# Tuning an antibody Fv against a bacterial cofactor biosynthesis protein

The target is a bacterial dinitrogenase iron-molybdenum cofactor biosynthesis domain-containing protein.

Target sequence: MKIVIISKAEYVAPRFDLATEVTIYSVISGRTKGEPRTVLLPGPSGDDLCGLILKEDANMIVCGGIEEEHYQYLVWKKIKVVDRVIGKTADVLSLALAGNLQAGAIVRGEVDGGSEK

Starting Fv, numbered sequentially along each chain: VH: EVQLVESGGDLVKPGGSLKLSCAASGFTVSKYRMSWVRQTPDKRLEWVATIYPRVADIYYPDTVKGRFTISRDNAKNTLYLQMSSLKSEDTAMYYCTRRDLNFGPEPTQSEYWGQGTSVTVSS VL: NIMMTQSPSSLAVSAGEKVTMNCKSSQSLLVSYLGKNRLAWYQQKPGQSPKLLIYWASTRASGVPDRFTGSGSGTDFTLTISSVQTEDLAVYYCHQWSSSSQETFGGGTKLEIK

Predicted complex (target, then binder):
């Protein structure tokens, strides 16, 4: 199973179509396998990002705001889209692995020495 | 039956403000991509604003950014265009539109346009 | 921003004639993973709102007669009317929506019937 988080540094990117970074997680039995892979795009493009998501054989994506056209296309391709998510990628990933991440989630991590900028 | 009815067009002086309305029936405005498109007196069409069903997905061209605000009132099922700092080049017929894009075995597109409301910006 | 250039700006033909009009974009409109172009054609008859004619460059909208054909890919697109009817008197616009933050119409091609 592959989970792709549309990211901006340590956070879920606010806008799918403006993102230039994705983080790809391989998941087996509810746990990440190996190190996550970060892919940088040469520039923002929702169309190119959809192409990347398909090329990576993603099962699920996590993102912020996403255009209706891209959302409908990914869902039609049987990719689960959890959109309108706000939070750190690590915290969001933990919820996704537990099956507890819902669209519209505002994920507040505990204070652990890292703070939102 | 899907219907879009624009209103609120008027004659205003440069620097003035105006709020356009688009009353929708036959569908729920908050579930669809809604736009304003204007047609200037020389018959050119210009996209003016788009609001998507998802929060924070609002887009403007540079020509109106900072002066125009698209919004919707879900209780009234109505789309709005708040215009400020109006210029003579904002003189146009303003159309409210809905564009549906469906992805599936055969991707389709359908559109609905209102009749328009006329805005004149003149001294 | 993607510029859309239509040509000719106007033309006049007799009923029954074939008409070809062109639209050129400053950047490719092809969405490679779909194999489709983000390009539409609109018809606006006098006194009416614009009406969607062709979408995805070559697909006729519902109720559009088969005499209307859209073609082209990438940056060069064509609308063809195989046998013009008197009710085809209109301005025809091409339109692109390559991103949610950028939509552009061509300047239009006015079709007149002699």

Every structure and every statement about binding here comes from computational prediction, not measurement.

## 1. What does light-chain R38N do?

In the starting design, our current lead, light-chain Arg38 forms salt bridges with target Asp47 and Glu69.

Prediction: The substitution is disfavored by the calculation, and the variant has no reliable docked position. Asparagine is shorter and uncharged, so it probably cannot hold the two carboxylates as arginine does.

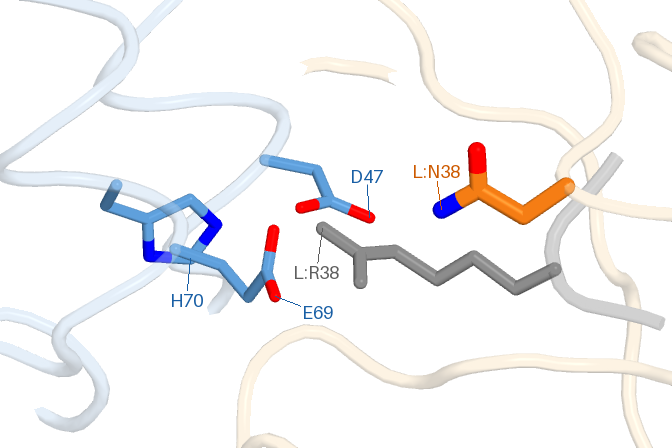
Light-chain R38N near target Asp47, Glu69 and His70, with the old side chain gray, the new one orange and target residues blue. Each close-up shows one of several predicted models, with close polar atoms joined by dashes; a bond that most other predictions lack is treated as absent in the text.

## 2. How does light-chain W97R + S100Y fare?

Light-chain Trp97 only grazes target Glu69. Light-chain Ser100 hydrogen-bonds to target Asp17 and, through a backbone interaction, to Glu67.

Prediction: The pair is predicted to be deleterious, and the binding mode becomes uncertain. Tyrosine may be too bulky for the serine's polar niche, or losing tryptophan may unsettle the loop. Their effects cannot be separated.

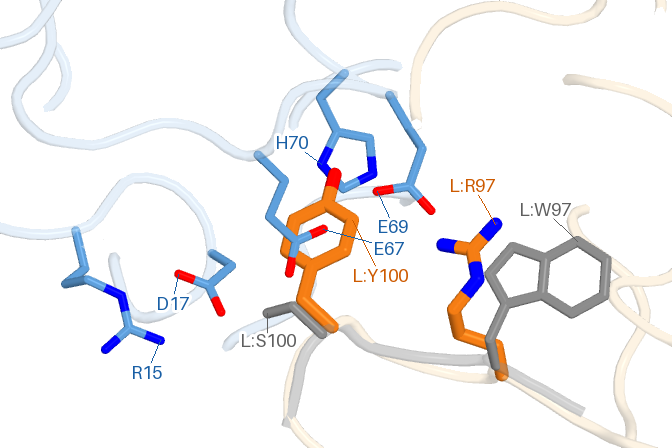
Light-chain W97R + S100Y, overlaid on the earlier design's pose, with target Asp17, Glu67 and Glu69.

## 3. What happens with light-chain Y33G?

Light-chain Tyr33 rests against a helical patch of the target made of Asp47, Cys50, Gly51, Leu54 and Tyr73.

Prediction: The predicted effect is strongly negative, with no dependable placement of the Fv. Glycine removes the whole ring and makes the loop more flexible, likely costing the interface an anchor.

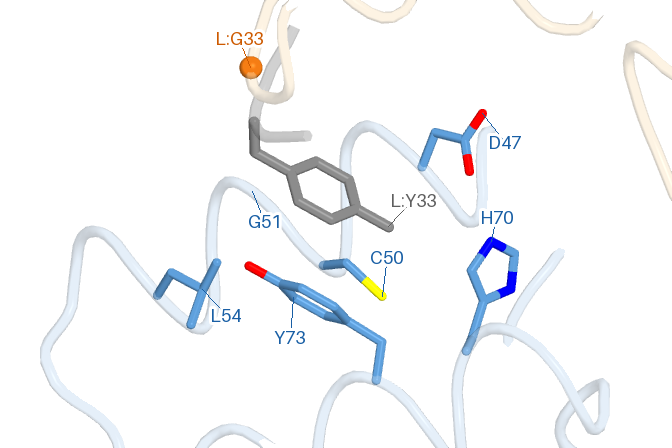
Light-chain Y33G, overlaid on the earlier design's pose, with target Asp47, Cys50, Gly51, Leu54 and Tyr73.

## 4. What about light-chain Y33F + R38G?

This variant removes the hydroxyl from light-chain Tyr33, on that helical patch, and the side chain of light-chain Arg38, which pairs with target Asp47 and Glu69.

Prediction: The calculation disfavors the combination and finds no convincing pose. Given variant 1, losing arginine could be explanation enough, so we learn little about phenylalanine.

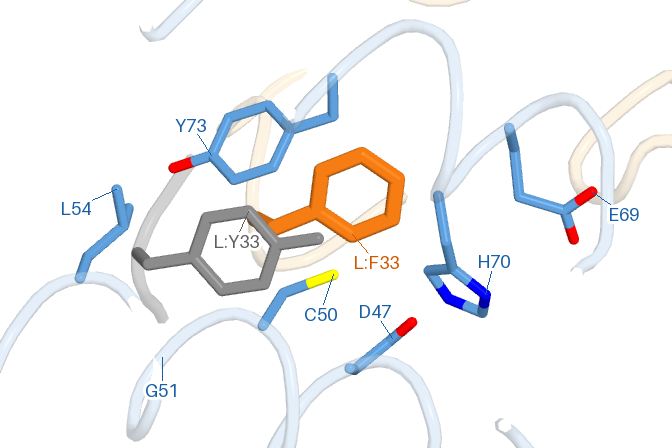
Light-chain Y33F with target Asp47, Cys50, Glu69 and Tyr73.

## 5. What is the effect of heavy-chain L101H?

Heavy-chain Leu101, in CDR-H3, lies against target Glu69.

Prediction: The predicted effect is negative, and the docking is no longer trustworthy. Histidine could in principle hydrogen-bond to glutamate, but its flat, polar ring may fit this space less well than leucine.

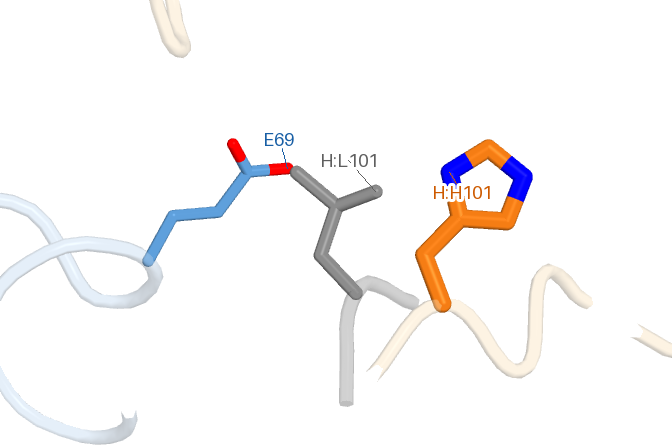
Heavy-chain L101H beside target Glu69.

## 6. How does heavy-chain R54Y change things?

Heavy-chain Arg54, in CDR-H2, touches target Ile66 and Tyr71 and forms salt bridges with Glu68 and Asp83. It also sits near the target's like-charged Arg84.

Prediction: Tyrosine is predicted to be deleterious, leaving the pose unresolved. The two salt bridges probably matter more than any repulsion from Arg84.

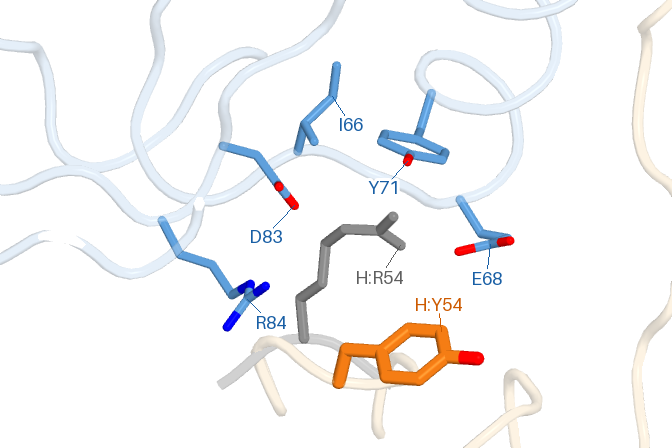
Heavy-chain R54Y, overlaid on the earlier design's pose, with target Glu68, Tyr71, Asp83 and Arg84.

## 7. What comes of heavy-chain Y52D + light-chain V31T?

Heavy-chain Tyr52 leans on target Glu67, and light-chain Val31 on target Asp47.

Prediction: The pair is strongly favored by the calculation and becomes the current lead. Asp52 keeps the Glu67 contact and hydrogen-bonds to the backbone of target Glu68, while Thr31 hardly reaches Asp47. Heavy-chain Phe103 and Gly104 now engage target Trp76, and light-chain Ser32 hydrogen-bonds to target Asp48, although some packing on target Arg15 and Leu54 is lost. A smaller residue at heavy-chain 52 may let the Fv settle differently, but neither substitution can be credited alone.

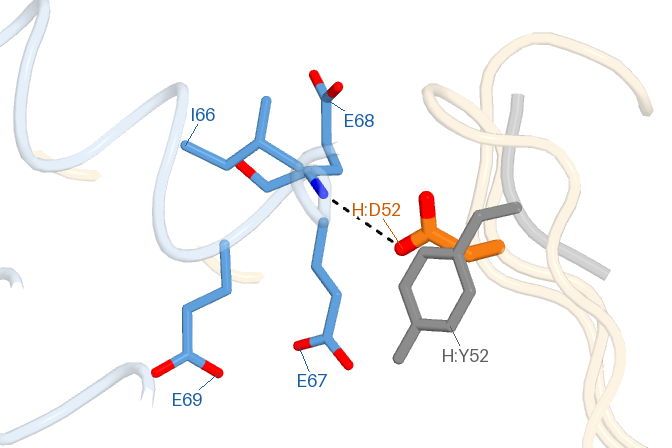
Heavy-chain Y52D with target Ile66, Glu67, Glu68 and Glu69.

## 8. What does light-chain Y33W do?

In the current lead, light-chain Tyr33 contacts target Asp47, Cys50, His70 and Tyr73, and hydrogen-bonds to Glu69.

Prediction: Tryptophan is disfavored. It keeps the packing but hydrogen-bonds to Asp47 instead of Glu69. Across the interface, heavy-chain Asp52 loses its contacts and heavy-chain Asp57 its salt bridge with target Arg15. The larger ring may lack the geometry to reach Glu69.

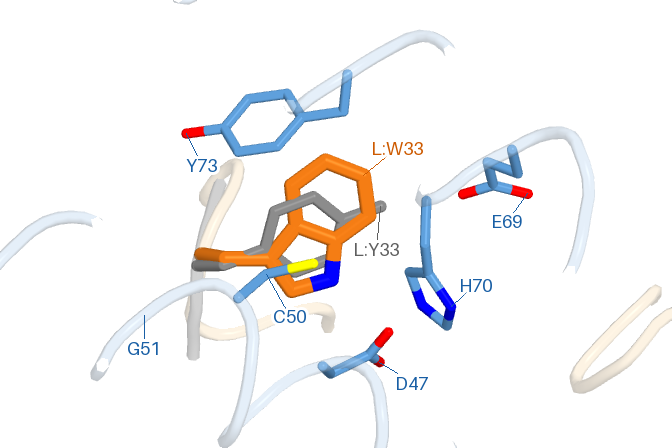
Light-chain Y33W with target Asp47, Cys50, Glu69, His70 and Tyr73.

## 9. And light-chain Y33L?

The same tyrosine, with its ring on the helical patch and its hydrogen bond to target Glu69, now becomes aliphatic.

Prediction: Here the predicted effect is negative. Leucine still touches target Asp47, Cys50 and Tyr73 but misses His70 and Glu69, and the same heavy-chain contacts disappear as in variant 8. The site seems to reward tyrosine's combination of a ring and a polar tip.

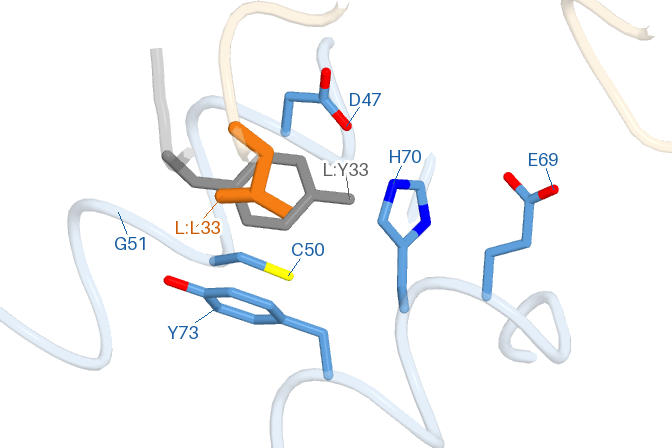
Light-chain Y33L with target Asp47, Cys50, Glu69, His70 and Tyr73.

## 10. How does heavy-chain D52R + V55I fare?

Heavy-chain Asp52 meets target Glu67 and the Glu68 backbone, while heavy-chain Val55 sits against target Gly65.

Prediction: This variant is predicted to be strongly deleterious. Arg52 gains a salt bridge with Glu67 but gives up the hydrogen bond to the Glu68 backbone, and Ile55 stays on Gly65. Added bulk at either position may crowd the loop. Complementary charge alone does not guarantee a better design.

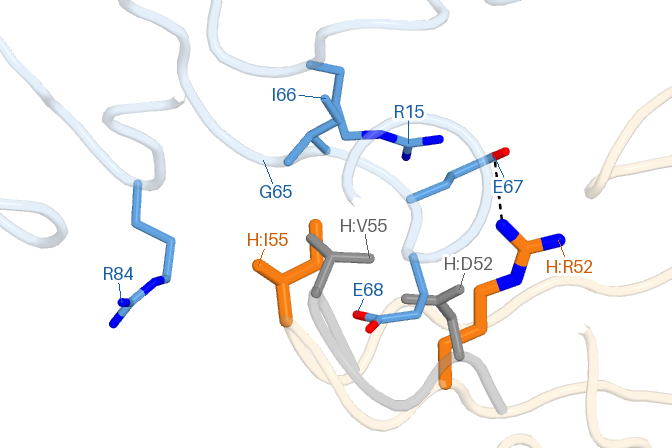
Heavy-chain D52R + V55I with target Gly65, Glu67 and Glu68.

## 11. What happens with heavy-chain R54K?

Heavy-chain Arg54 now lies along target Glu68 and Tyr71, with salt bridges to Glu68 and Asp83.

Prediction: The calculation disfavors lysine. It retains Tyr71 and Asp83 but lets go of Glu68, as do its heavy-chain neighbors Asp52 and Pro53. Arginine's broad guanidinium group can probably span two acids where lysine's single amine cannot.

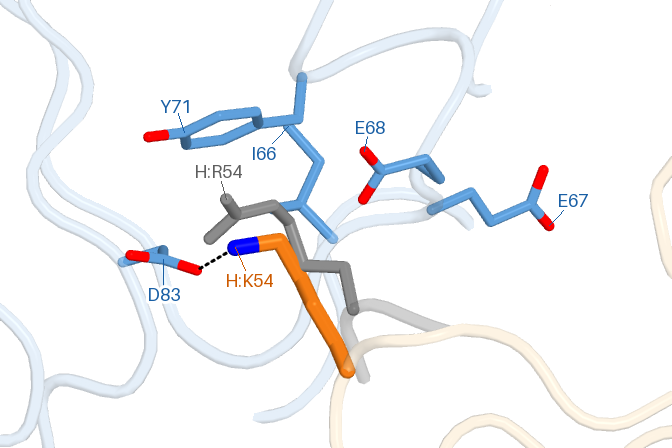
Heavy-chain R54K with target Glu68, Tyr71 and Asp83.

## 12. What about heavy-chain D57E + light-chain T31L?

Heavy-chain Asp57 forms a salt bridge with target Arg15, and light-chain Thr31 just brushes target Asp47.

Prediction: Together they are predicted to be about neutral, so the current lead stays. Glu57 keeps the salt bridge and adds packing, and Leu31 rests on Asp47. However, the hydrogen bonds from light-chain Ser32 and Tyr33 to target Asp48 and Glu69 are lost. Gains and losses may cancel.

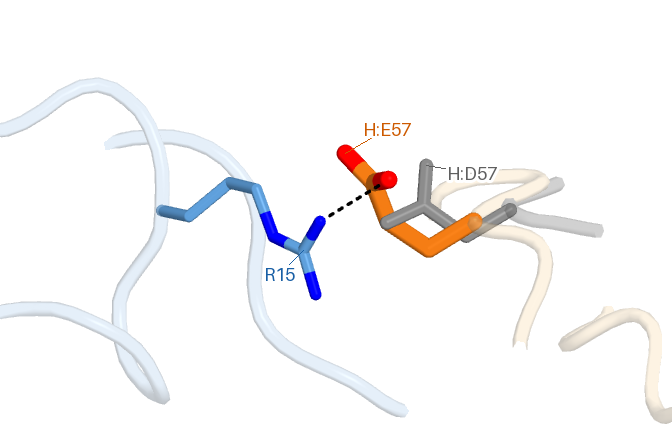
Heavy-chain D57E beside target Arg15.

## 13. What is the effect of light-chain T31A?

This time light-chain Thr31, in marginal contact with target Asp47, changes alone.

Prediction: Alanine is predicted to be beneficial, and this variant becomes the current lead. Ala31 also scarcely touches Asp47. Heavy-chain Asp52 trades its earlier contacts for packing on target Glu68, and the salt bridge from heavy-chain Asp57 to target Arg15 disappears. The contacts do not explain the gain, but they suggest that the similar heavy-chain losses in variants 8 and 9 were not decisive.

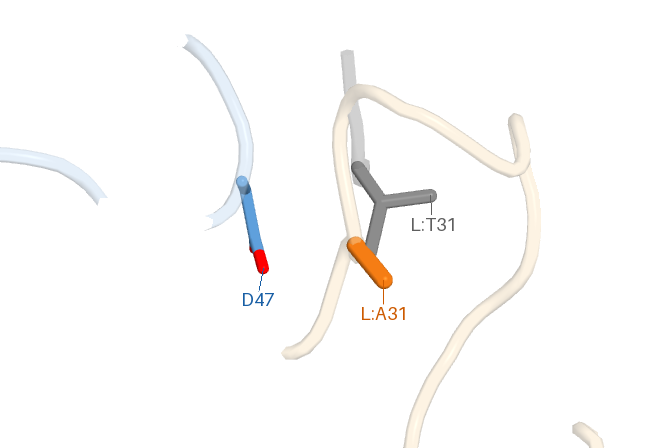
Light-chain T31A beside target Asp47.

## 14. How does heavy-chain P53S change things?

Heavy-chain Pro53 sits against target Glu68.

Prediction: Serine is disfavored by the calculation. It hydrogen-bonds to Glu68, and heavy-chain contacts with target Arg15 return, but heavy-chain Asp52 leaves Glu68 and light-chain Ser32 loses target Asp48. Proline's rigidity may help shape CDR-H2 in a way that a new hydrogen bond cannot replace.

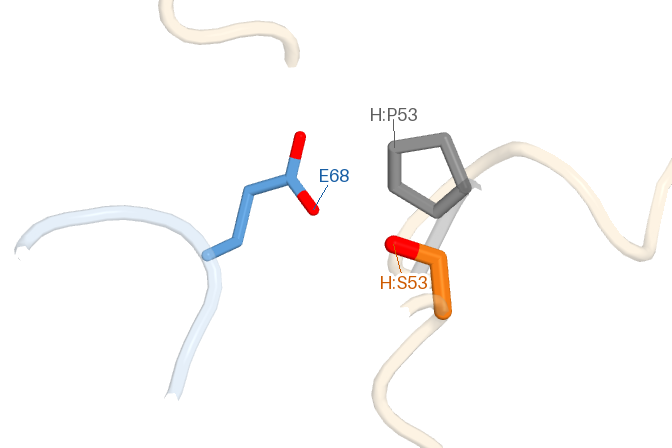
Heavy-chain P53S beside target Glu68.

## 15. What does heavy-chain R54I do?

Heavy-chain Arg54 still bridges target Glu68 and Asp83 while touching Tyr71.

Prediction: The predicted effect is strongly negative. Isoleucine makes no lasting contact with the target, and heavy-chain Asp52 slips off Glu68. A short, branched hydrophobe apparently lacks both the reach and the charge for this site.

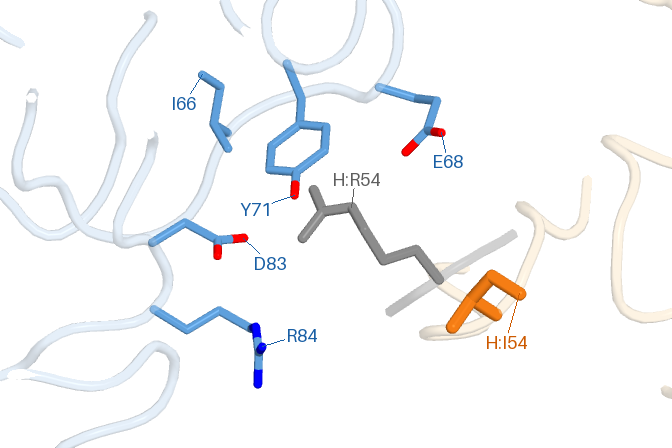
Heavy-chain R54I with target Glu68, Tyr71 and Asp83.

## The best design

Variant 13 is the best overall. It differs from the start by heavy-chain Y52D + light-chain V31A, is strongly favored over it, and has a confidently predicted interface.

Final Fv: VH: EVQLVESGGDLVKPGGSLKLSCAASGFTVSKYRMSWVRQTPDKRLEWVATIDPRVADIYYPDTVKGRFTISRDNAKNTLYLQMSSLKSEDTAMYYCTRRDLNFGPEPTQSEYWGQGTSVTVSS VL: NIMMTQSPSSLAVSAGEKVTMNCKSSQSLLASYLGKNRLAWYQQKPGQSPKLLIYWASTRASGVPDRFTGSGSGTDFTLTISSVQTEDLAVYYCHQWSSSSQETFGGGTKLEIK

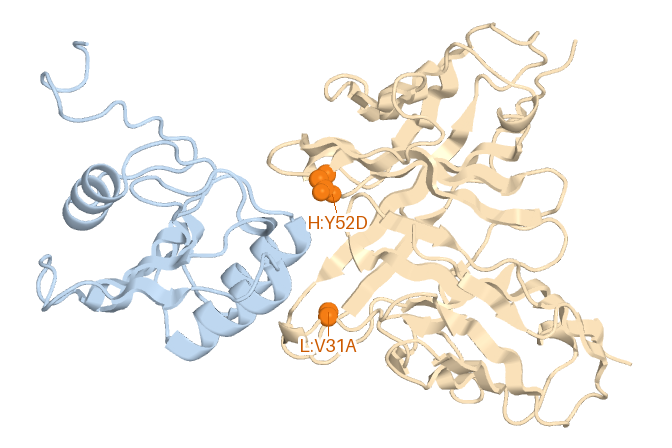
The final complex, with the target pale blue, the binder pale orange and side chains that differ from the start as orange spheres.

## What this target wants from a binder

The predictions favor two arginines, each spanning a pair of target acids: heavy-chain Arg54 on Glu68 and Asp83, and light-chain Arg38 on Asp47 and Glu69. They also favor tyrosine at light-chain 33, covering the helical patch and hydrogen-bonding to target Glu69.

Around these anchors, the favored side chains are proline at heavy-chain 53, leucine at heavy-chain 101 and a small alanine at light-chain 31. Aspartate appears to suit heavy-chain 52, though it was never tested alone. In the final model, heavy-chain Phe103 and light-chain Leu34 add hydrophobic packing on target Tyr73, with Phe103 also reaching Gln72 and Trp76. Light-chain Ser32 and Ser100 hydrogen-bond to target Asp48 and Glu67, respectively.

The calculations argue against replacing either arginine, even with lysine at heavy-chain 54, and against shrinking or enlarging light-chain Tyr33. They also caution against adding bulk to CDR-H2 or giving up its proline for the sake of one new polar contact.